# A minibinder against a SnoaL-like domain

The target, a SnoaL-like domain: MKTRAEELTNPAVQAVVAAMRDGNREAFFAAFAPSAELTDDGHPQPLEQWADREIFQAHGHLDVEREDNNGLELVGPFHSDQWDMKTMWRFRVINGRVQRLDVSAL

The starting minibinder, 91 residues long: SEELDRYIRERTRELFERMREHGIEVSEEDAREVVERFRALARRFGAHPLFGYLLFKAFKNLIAQAGRINFREVLASIERFRPLLERNLPV

Co-folded model of the target and the binder:
């Protein structure tokens, strides 16, 4: 069971998930604030390098099985050429842009 | 380094113990091959600041799948890990 990106509650979160599905690099980064922070399993990562490695080069995408906390928390499998793991995605959204994203494997 | 080598041995042991618990046949020779493949990557990329983080993720991914992958699939995962390192951790 999965939730389509267009059904997600938060517009910024929806934009991120759709950009990953579509492989749309420009749309992905447009959803984030210029100074946005990212962690991956608690390790701070440069957003642009992380996204290029995990999403655009490795064809990563998220199948959303559940959203919580008014759409700011997503749970579902992340699939890429390298990884196949159930994940939790936690967003902080301010003024319509993602300021922080914490991704963790479950 | 000795820390990376110990980490590789311990995580490979954990992976194979989990696979055996799920009825997947893997041998000590298979475990030695996995260790050696990761050691080769550690010799080549281990000085890079991101290597430890990516190695951690590689093992976490394998262990999460331990109930549903066989030895051949472990090797295939390592084979996909090498070009990821080459592209992102140039030496």

The site on the target included a loop and strand running from Asp81 to Lys86, with Trp83 and Met85 offering nonpolar surface. It also took in the acidic pair Asp40 and Asp41, the loop residues His43 and Gln45, and a helix bearing Arg53. The binder faced this surface with its third and fourth helices. All structures and binding effects described here were computed, and confirming them would take experiments.

1. With E33R+N61S, the binder was predicted to rank far below the starting sequence, which remained the working design. Its Glu33, in helix 2, had no lasting target contact, whereas Asn61, in helix 3, lay against target Trp83 and Met85 and hydrogen-bonded to the Asp84 backbone. The variant could not be placed reliably, but shortening residue 61 seemed the likelier cause.

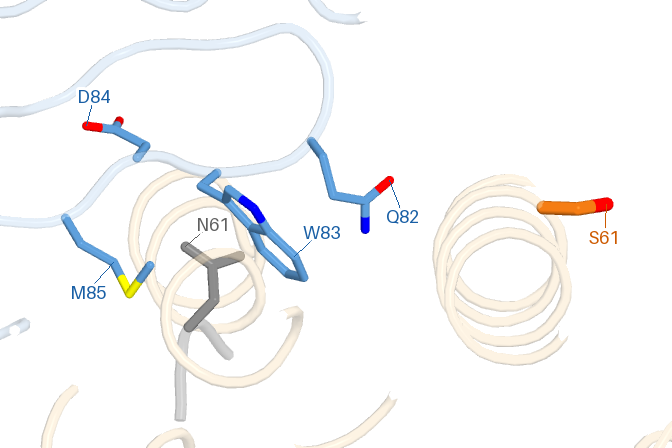
N61S is overlaid on the earlier pose, with the old side chain gray, the new one orange and target Gln82, Trp83, Asp84 and Met85 blue. In every panel, a dashed line is a polar contact in that particular model; the text counts only contacts that most of the models share.

2. Introducing K60H+F81S was expected to lower binding. Binder Lys60 had formed a salt bridge with target Asp41 and touched Ala105, while Phe81, in helix 4, grazed target Gln82. No dependable geometry emerged, though histidine, shorter and mostly neutral, would probably pair less well with a carboxylate.

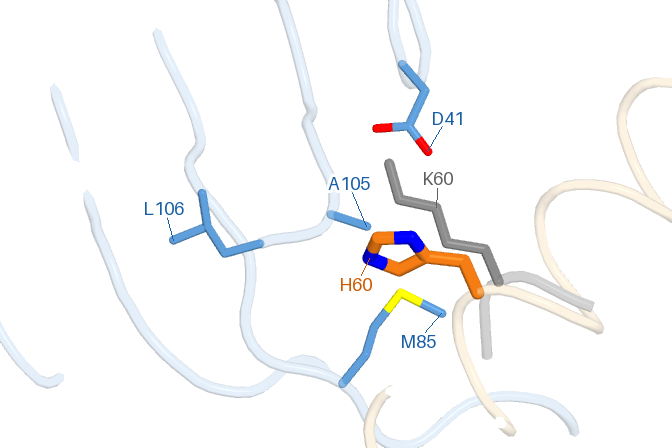
K60H is shown with target Asp41, Met85, Ala105 and Leu106.

3. Relative to the working design, N88Y made the modelled interaction weaker. Asn88, in binder helix 4, had rested against target Arg53. A bulky aromatic ring may have fitted poorly there, although its position was uncertain.

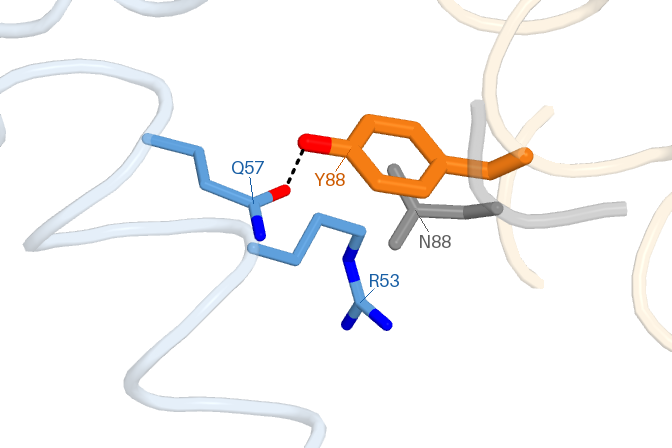
N88Y is shown with target Arg53 and Gln57.

4. The point about A58F was that it weakened the predicted interaction. The methyl group of binder Ala58 had sat against target Trp83. The new arrangement was unresolved, but a phenyl ring plausibly needed more room than the indole left.

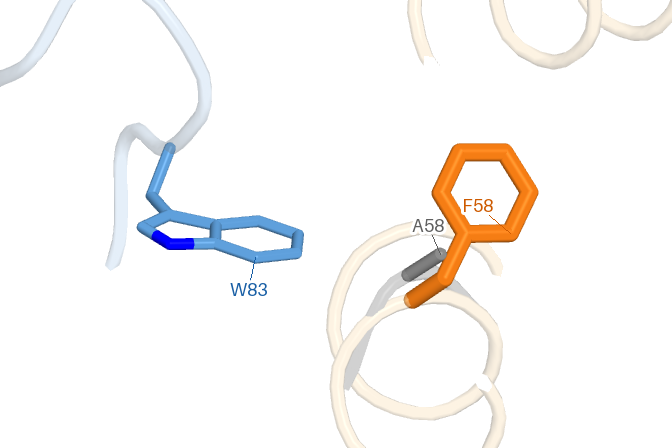
A58F appears beside target Trp83.

5. With F56L+K57H, the binder was computed to rank below the working design. In helix 3, Phe56 had leaned on target Asp41 and His43, while Lys57 touched target Trp83 and formed a salt bridge with Asp40. Loss of that charge pair was a possible cause, but the model was unreliable and the replacements were not tested separately.

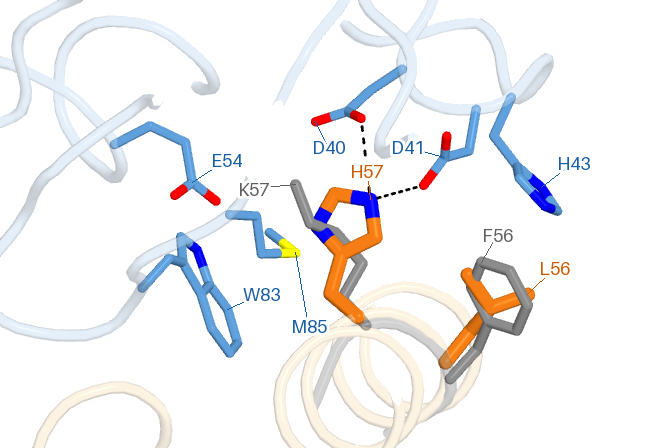
F56L+K57H is shown with target Asp40, Asp41, His43 and Trp83.

6. Introducing N61I was predicted to reduce binding, and left the binder's placement uncertain. Isoleucine offered nonpolar surface for target Trp83 and Met85, but its side chain could not reproduce the asparagine's hydrogen bond to the Asp84 backbone. Hydrophobicity alone was apparently insufficient here.

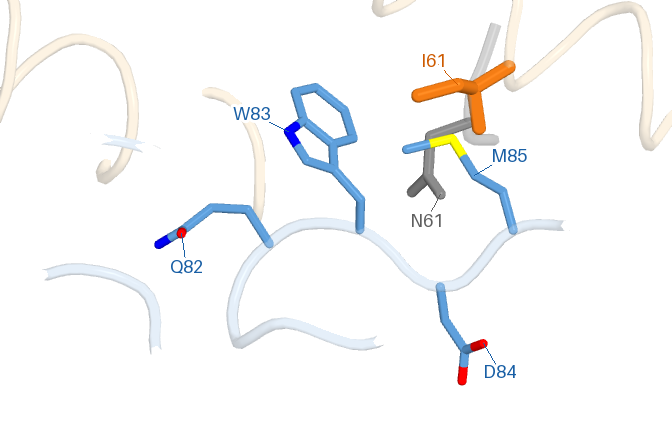
N61I is shown with target Gln82, Trp83, Asp84 and Met85.

7. Compared with the working design, K60Y+F81N made the computed interaction much weaker. The binder lost the charge that had paired with target Asp41 and the phenyl ring near target Gln82. Either loss could have mattered, and no trustworthy structure distinguished them.

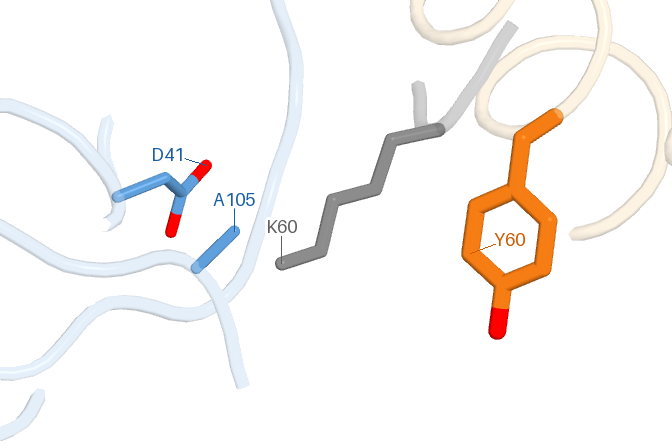
K60Y is overlaid on the earlier pose, near target Asp41 and Ala105.

8. The effect of K57Y+R80Y was to weaken the predicted interaction greatly. Binder Lys57 had paired with target Asp40, and Arg80, in helix 4, had hydrogen-bonded to the backbone of target Asp81. The tyrosines could not be located with confidence, but removing positive charge opposite an acidic surface was probably costly.

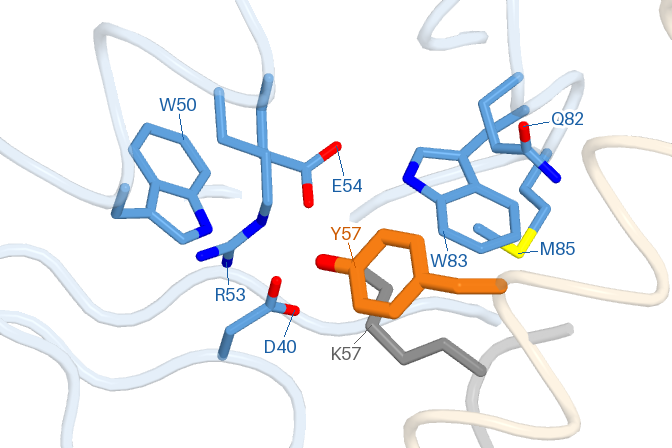
K57Y is overlaid on the earlier pose, among target Asp40, Glu54, Trp83 and Met85.

9. With A64Q+Q65N, the binder was predicted to rank above the working design, and both replacements were carried forward. In helix 3, Ala64 had made no persistent contact, whereas Gln64 reached target Met85 and hydrogen-bonded to the Lys86 backbone. Binder Gln65 had only brushed target Asp84, but Asn65 bonded to its backbone. Amides can both donate and accept hydrogen bonds, which probably suited this strand, though neither replacement could be credited alone.

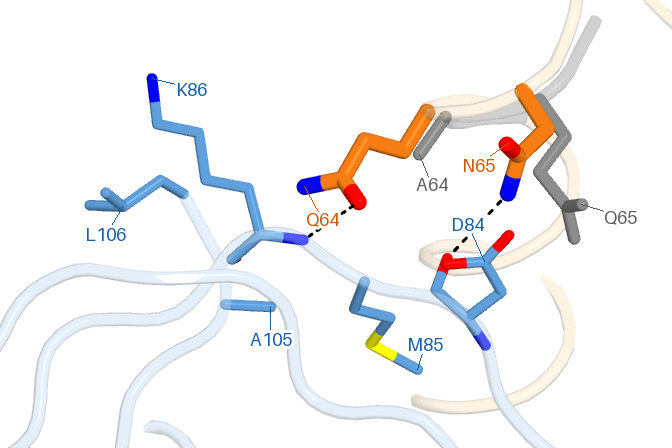
A64Q+Q65N is shown with target Asp84, Met85, Lys86 and Leu106.

10. Introducing L54E was expected to lower binding sharply. Binder Leu54, in helix 3, had only skimmed target Arg53 and Trp83, and the variant gave no reliable geometry, so contacts did not explain the size of the loss. A carboxylate may have been poorly tolerated beside the indole.

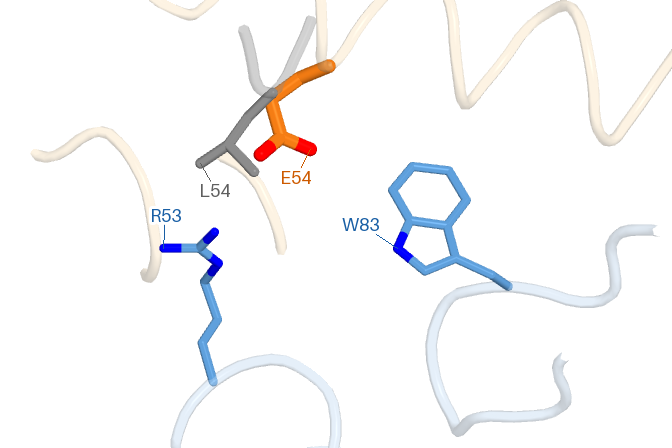
L54E appears with target Arg53 and Trp83.

11. Relative to the working design, A31E+F56S made the modelled interaction stronger, and the pair was kept. Binder position 31, in helix 2, had no stable target contact before or after. Phe56 had touched target Asp41, whereas Ser56 found no steady partner, and binder Lys60 lost a hydrogen bond to the backbone of target Ala105. These contacts did not account for the gain.

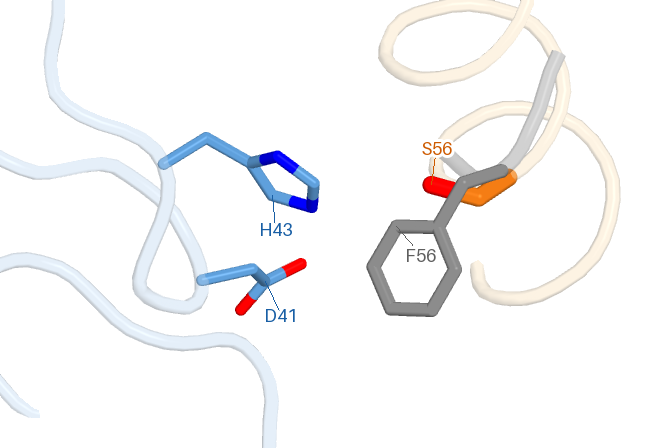
F56S is shown with target Asp41 and His43.

12. The thing to know about N61S+R80H was that it greatly weakened the computed interaction. Binder Ser61 still bonded to the backbone of target Asp84 but no longer lay against Trp83 and Met85. His80 merely grazed target Asp81 and Gln82, without the arginine's backbone hydrogen bond, and binder Gln64 lost its bond to the backbone of target Leu106. The shorter side chains apparently lacked the necessary reach.

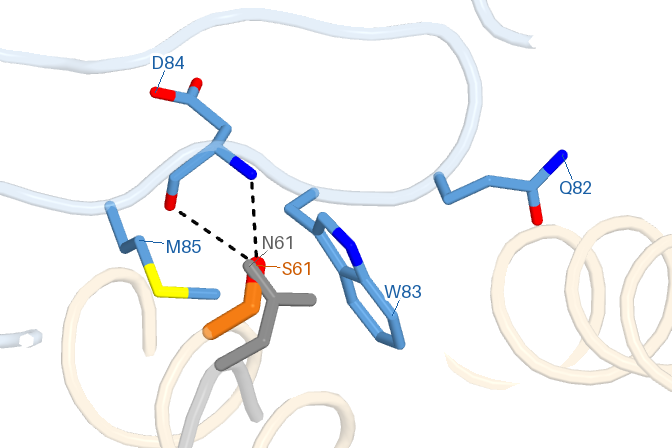
N61S appears with target Gln82, Trp83, Asp84 and Met85.

13. With K57R+A58L, the binder was predicted to fall far below the working design. Yet its Arg57 kept the lysine's salt bridge to target Asp40 and contact with Trp83, adding a bridge to Asp41 and contact with Met85. Binder Leu58 met Trp83 as alanine had. The contacts left the loss unexplained, although the larger side chains may have crowded the indole.

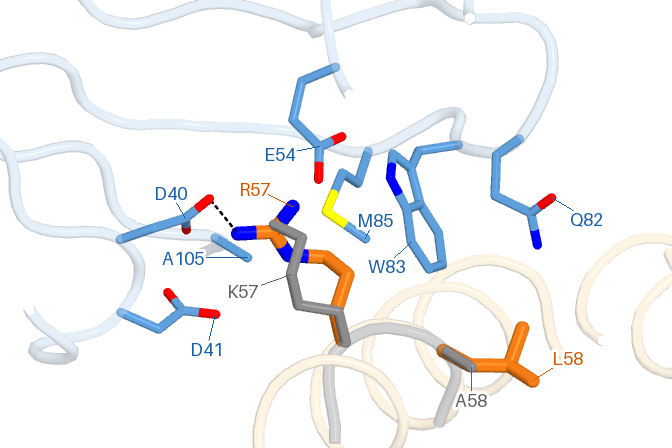
K57R+A58L is shown with target Asp40, Asp41, Trp83 and Met85.

14. Introducing N61M+Q64F was computed to lower binding steeply, with no well-defined complex. The binder's original amides had hydrogen-bonded to the target backbone, Asn61 at Asp84 and Gln64 at Lys86 and Leu106, while also touching Met85. Nonpolar replacements presumably could not make up for those bonds.

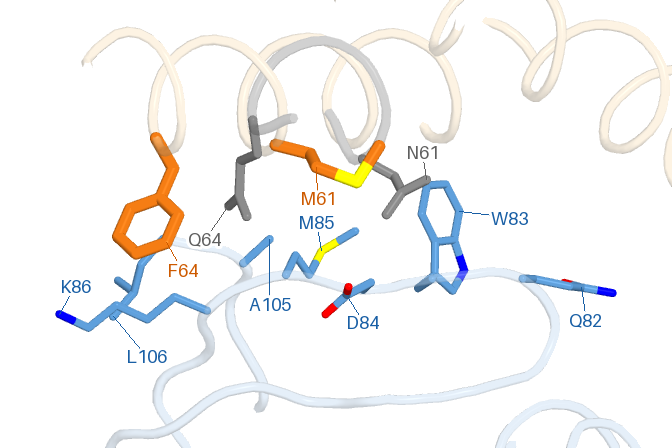
N61M+Q64F is shown with target Trp83, Asp84, Met85, Lys86 and Leu106.

15. Against the working design, Y53T+N61Y made the predicted interaction far weaker. Tyr53, in binder helix 3, had hydrogen-bonded to target Asp40 and Arg53 and rested on His43 and Gln45. The new contacts were uncertain, but a large ring in place of binder Asn61 was a plausible cause, given the earlier variants at that position.

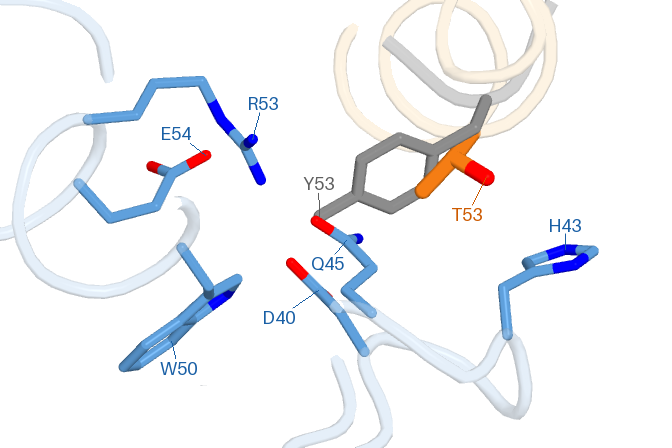
Y53T is shown with target Asp40, His43, Gln45 and Arg53.

16. The point about Y53P was that it strengthened the modelled interaction, and it joined the working design. Proline gave up the tyrosine's hydrogen bonds and touched only target His43. Elsewhere, binder Leu50 met target Gln45, and the backbone of binder Ser77 bonded to target Gln82. Binder Lys57 shifted its packing from target Asp40 to Met85. A compact residue early in helix 3 may have let the wider interface settle more favorably.

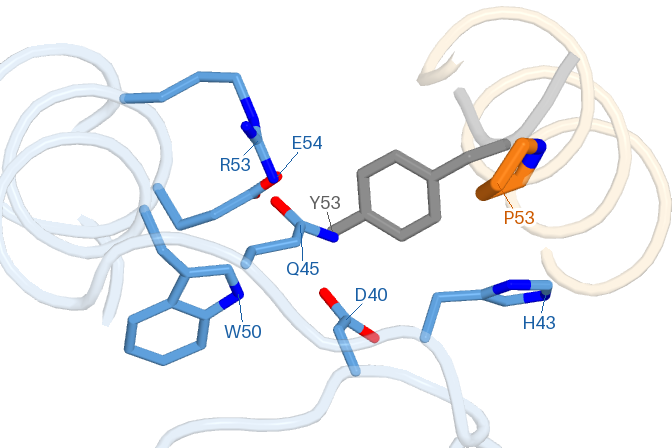
Y53P is shown with target Asp40, His43, Gln45 and Arg53.

17. With F81E, the binder was expected to rank far below the working design. Its Phe81 by now lay against target Trp83 and bonded through its backbone to Gln82. Glu81 touched and hydrogen-bonded to Gln82 but lost the indole contact. Binder Ser77 also lost its bond to Gln82, although Lys60 gained contact with target Ala105. Polar contact seemed a poor substitute for aromatic packing.

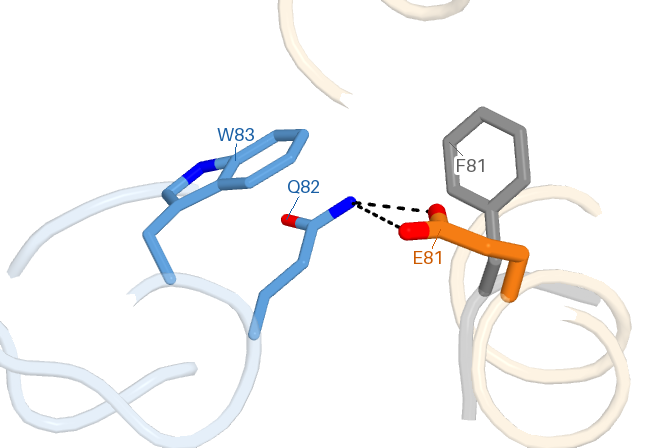
F81E appears with target Gln82 and Trp83.

18. Introducing A47E+S77A was predicted to lower binding, and the pair was not kept. Binder loop position 47 had no lasting target contact in either form. In helix 4, Ala77 only brushed target Gln82, without the serine's backbone hydrogen bond, and binder Arg80 and Phe81 lost their bonds to target Asp81 and Gln82, respectively. This suggested a shift of the helix, though neither replacement was isolated.

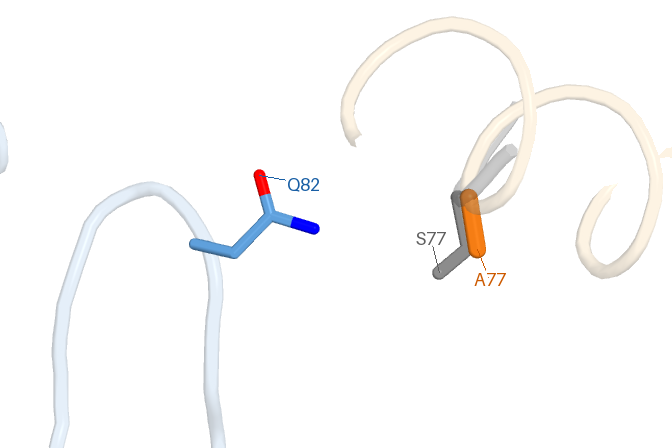
S77A is shown beside target Gln82.

The best design was variant 16, which carried A31E+Y53P+F56S+A64Q+Q65N. It was predicted to rank far above the start, and its interface was modelled with confidence.

Its sequence: SEELDRYIRERTRELFERMREHGIEVSEEDEREVVERFRALARRFGAHPLFGPLLSKAFKNLIQNAGRINFREVLASIERFRPLLERNLPV

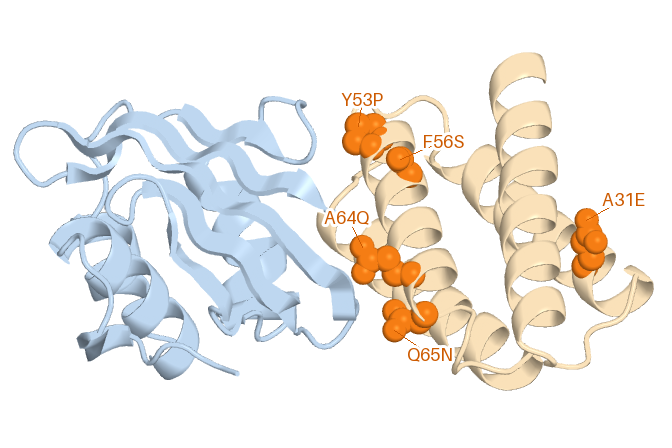
The final complex is shown with the target pale blue, the binder pale orange and the side chains that differ from the start as orange spheres.

The predictions favored a binder that surrounded target Trp83 and Met85 while hydrogen-bonding to the nearby backbone. On binder helix 3, this meant a small alanine at 58 and amides at 61, 64 and 65, with Asn61 combining packing and hydrogen bonding. Lysine at 57 paired with target Asp40 and Glu54, and lysine at 60 with Asp41. On helix 4, Ser77, Arg80 and an aromatic Phe81 held the target loop from Asp81 to Trp83, while Asn88 met target Arg53 and Gln57. Large rings were dispensable at binder positions 53 and 56, where the best design had proline and serine.

The predictions disfavored bulky rings at binder positions 58 and 88, negative charge at 54 and 81, and every variant that replaced Asn61. Replacing Lys57, Lys60 or Arg80 also looked unfavorable, although that evidence came only from paired replacements.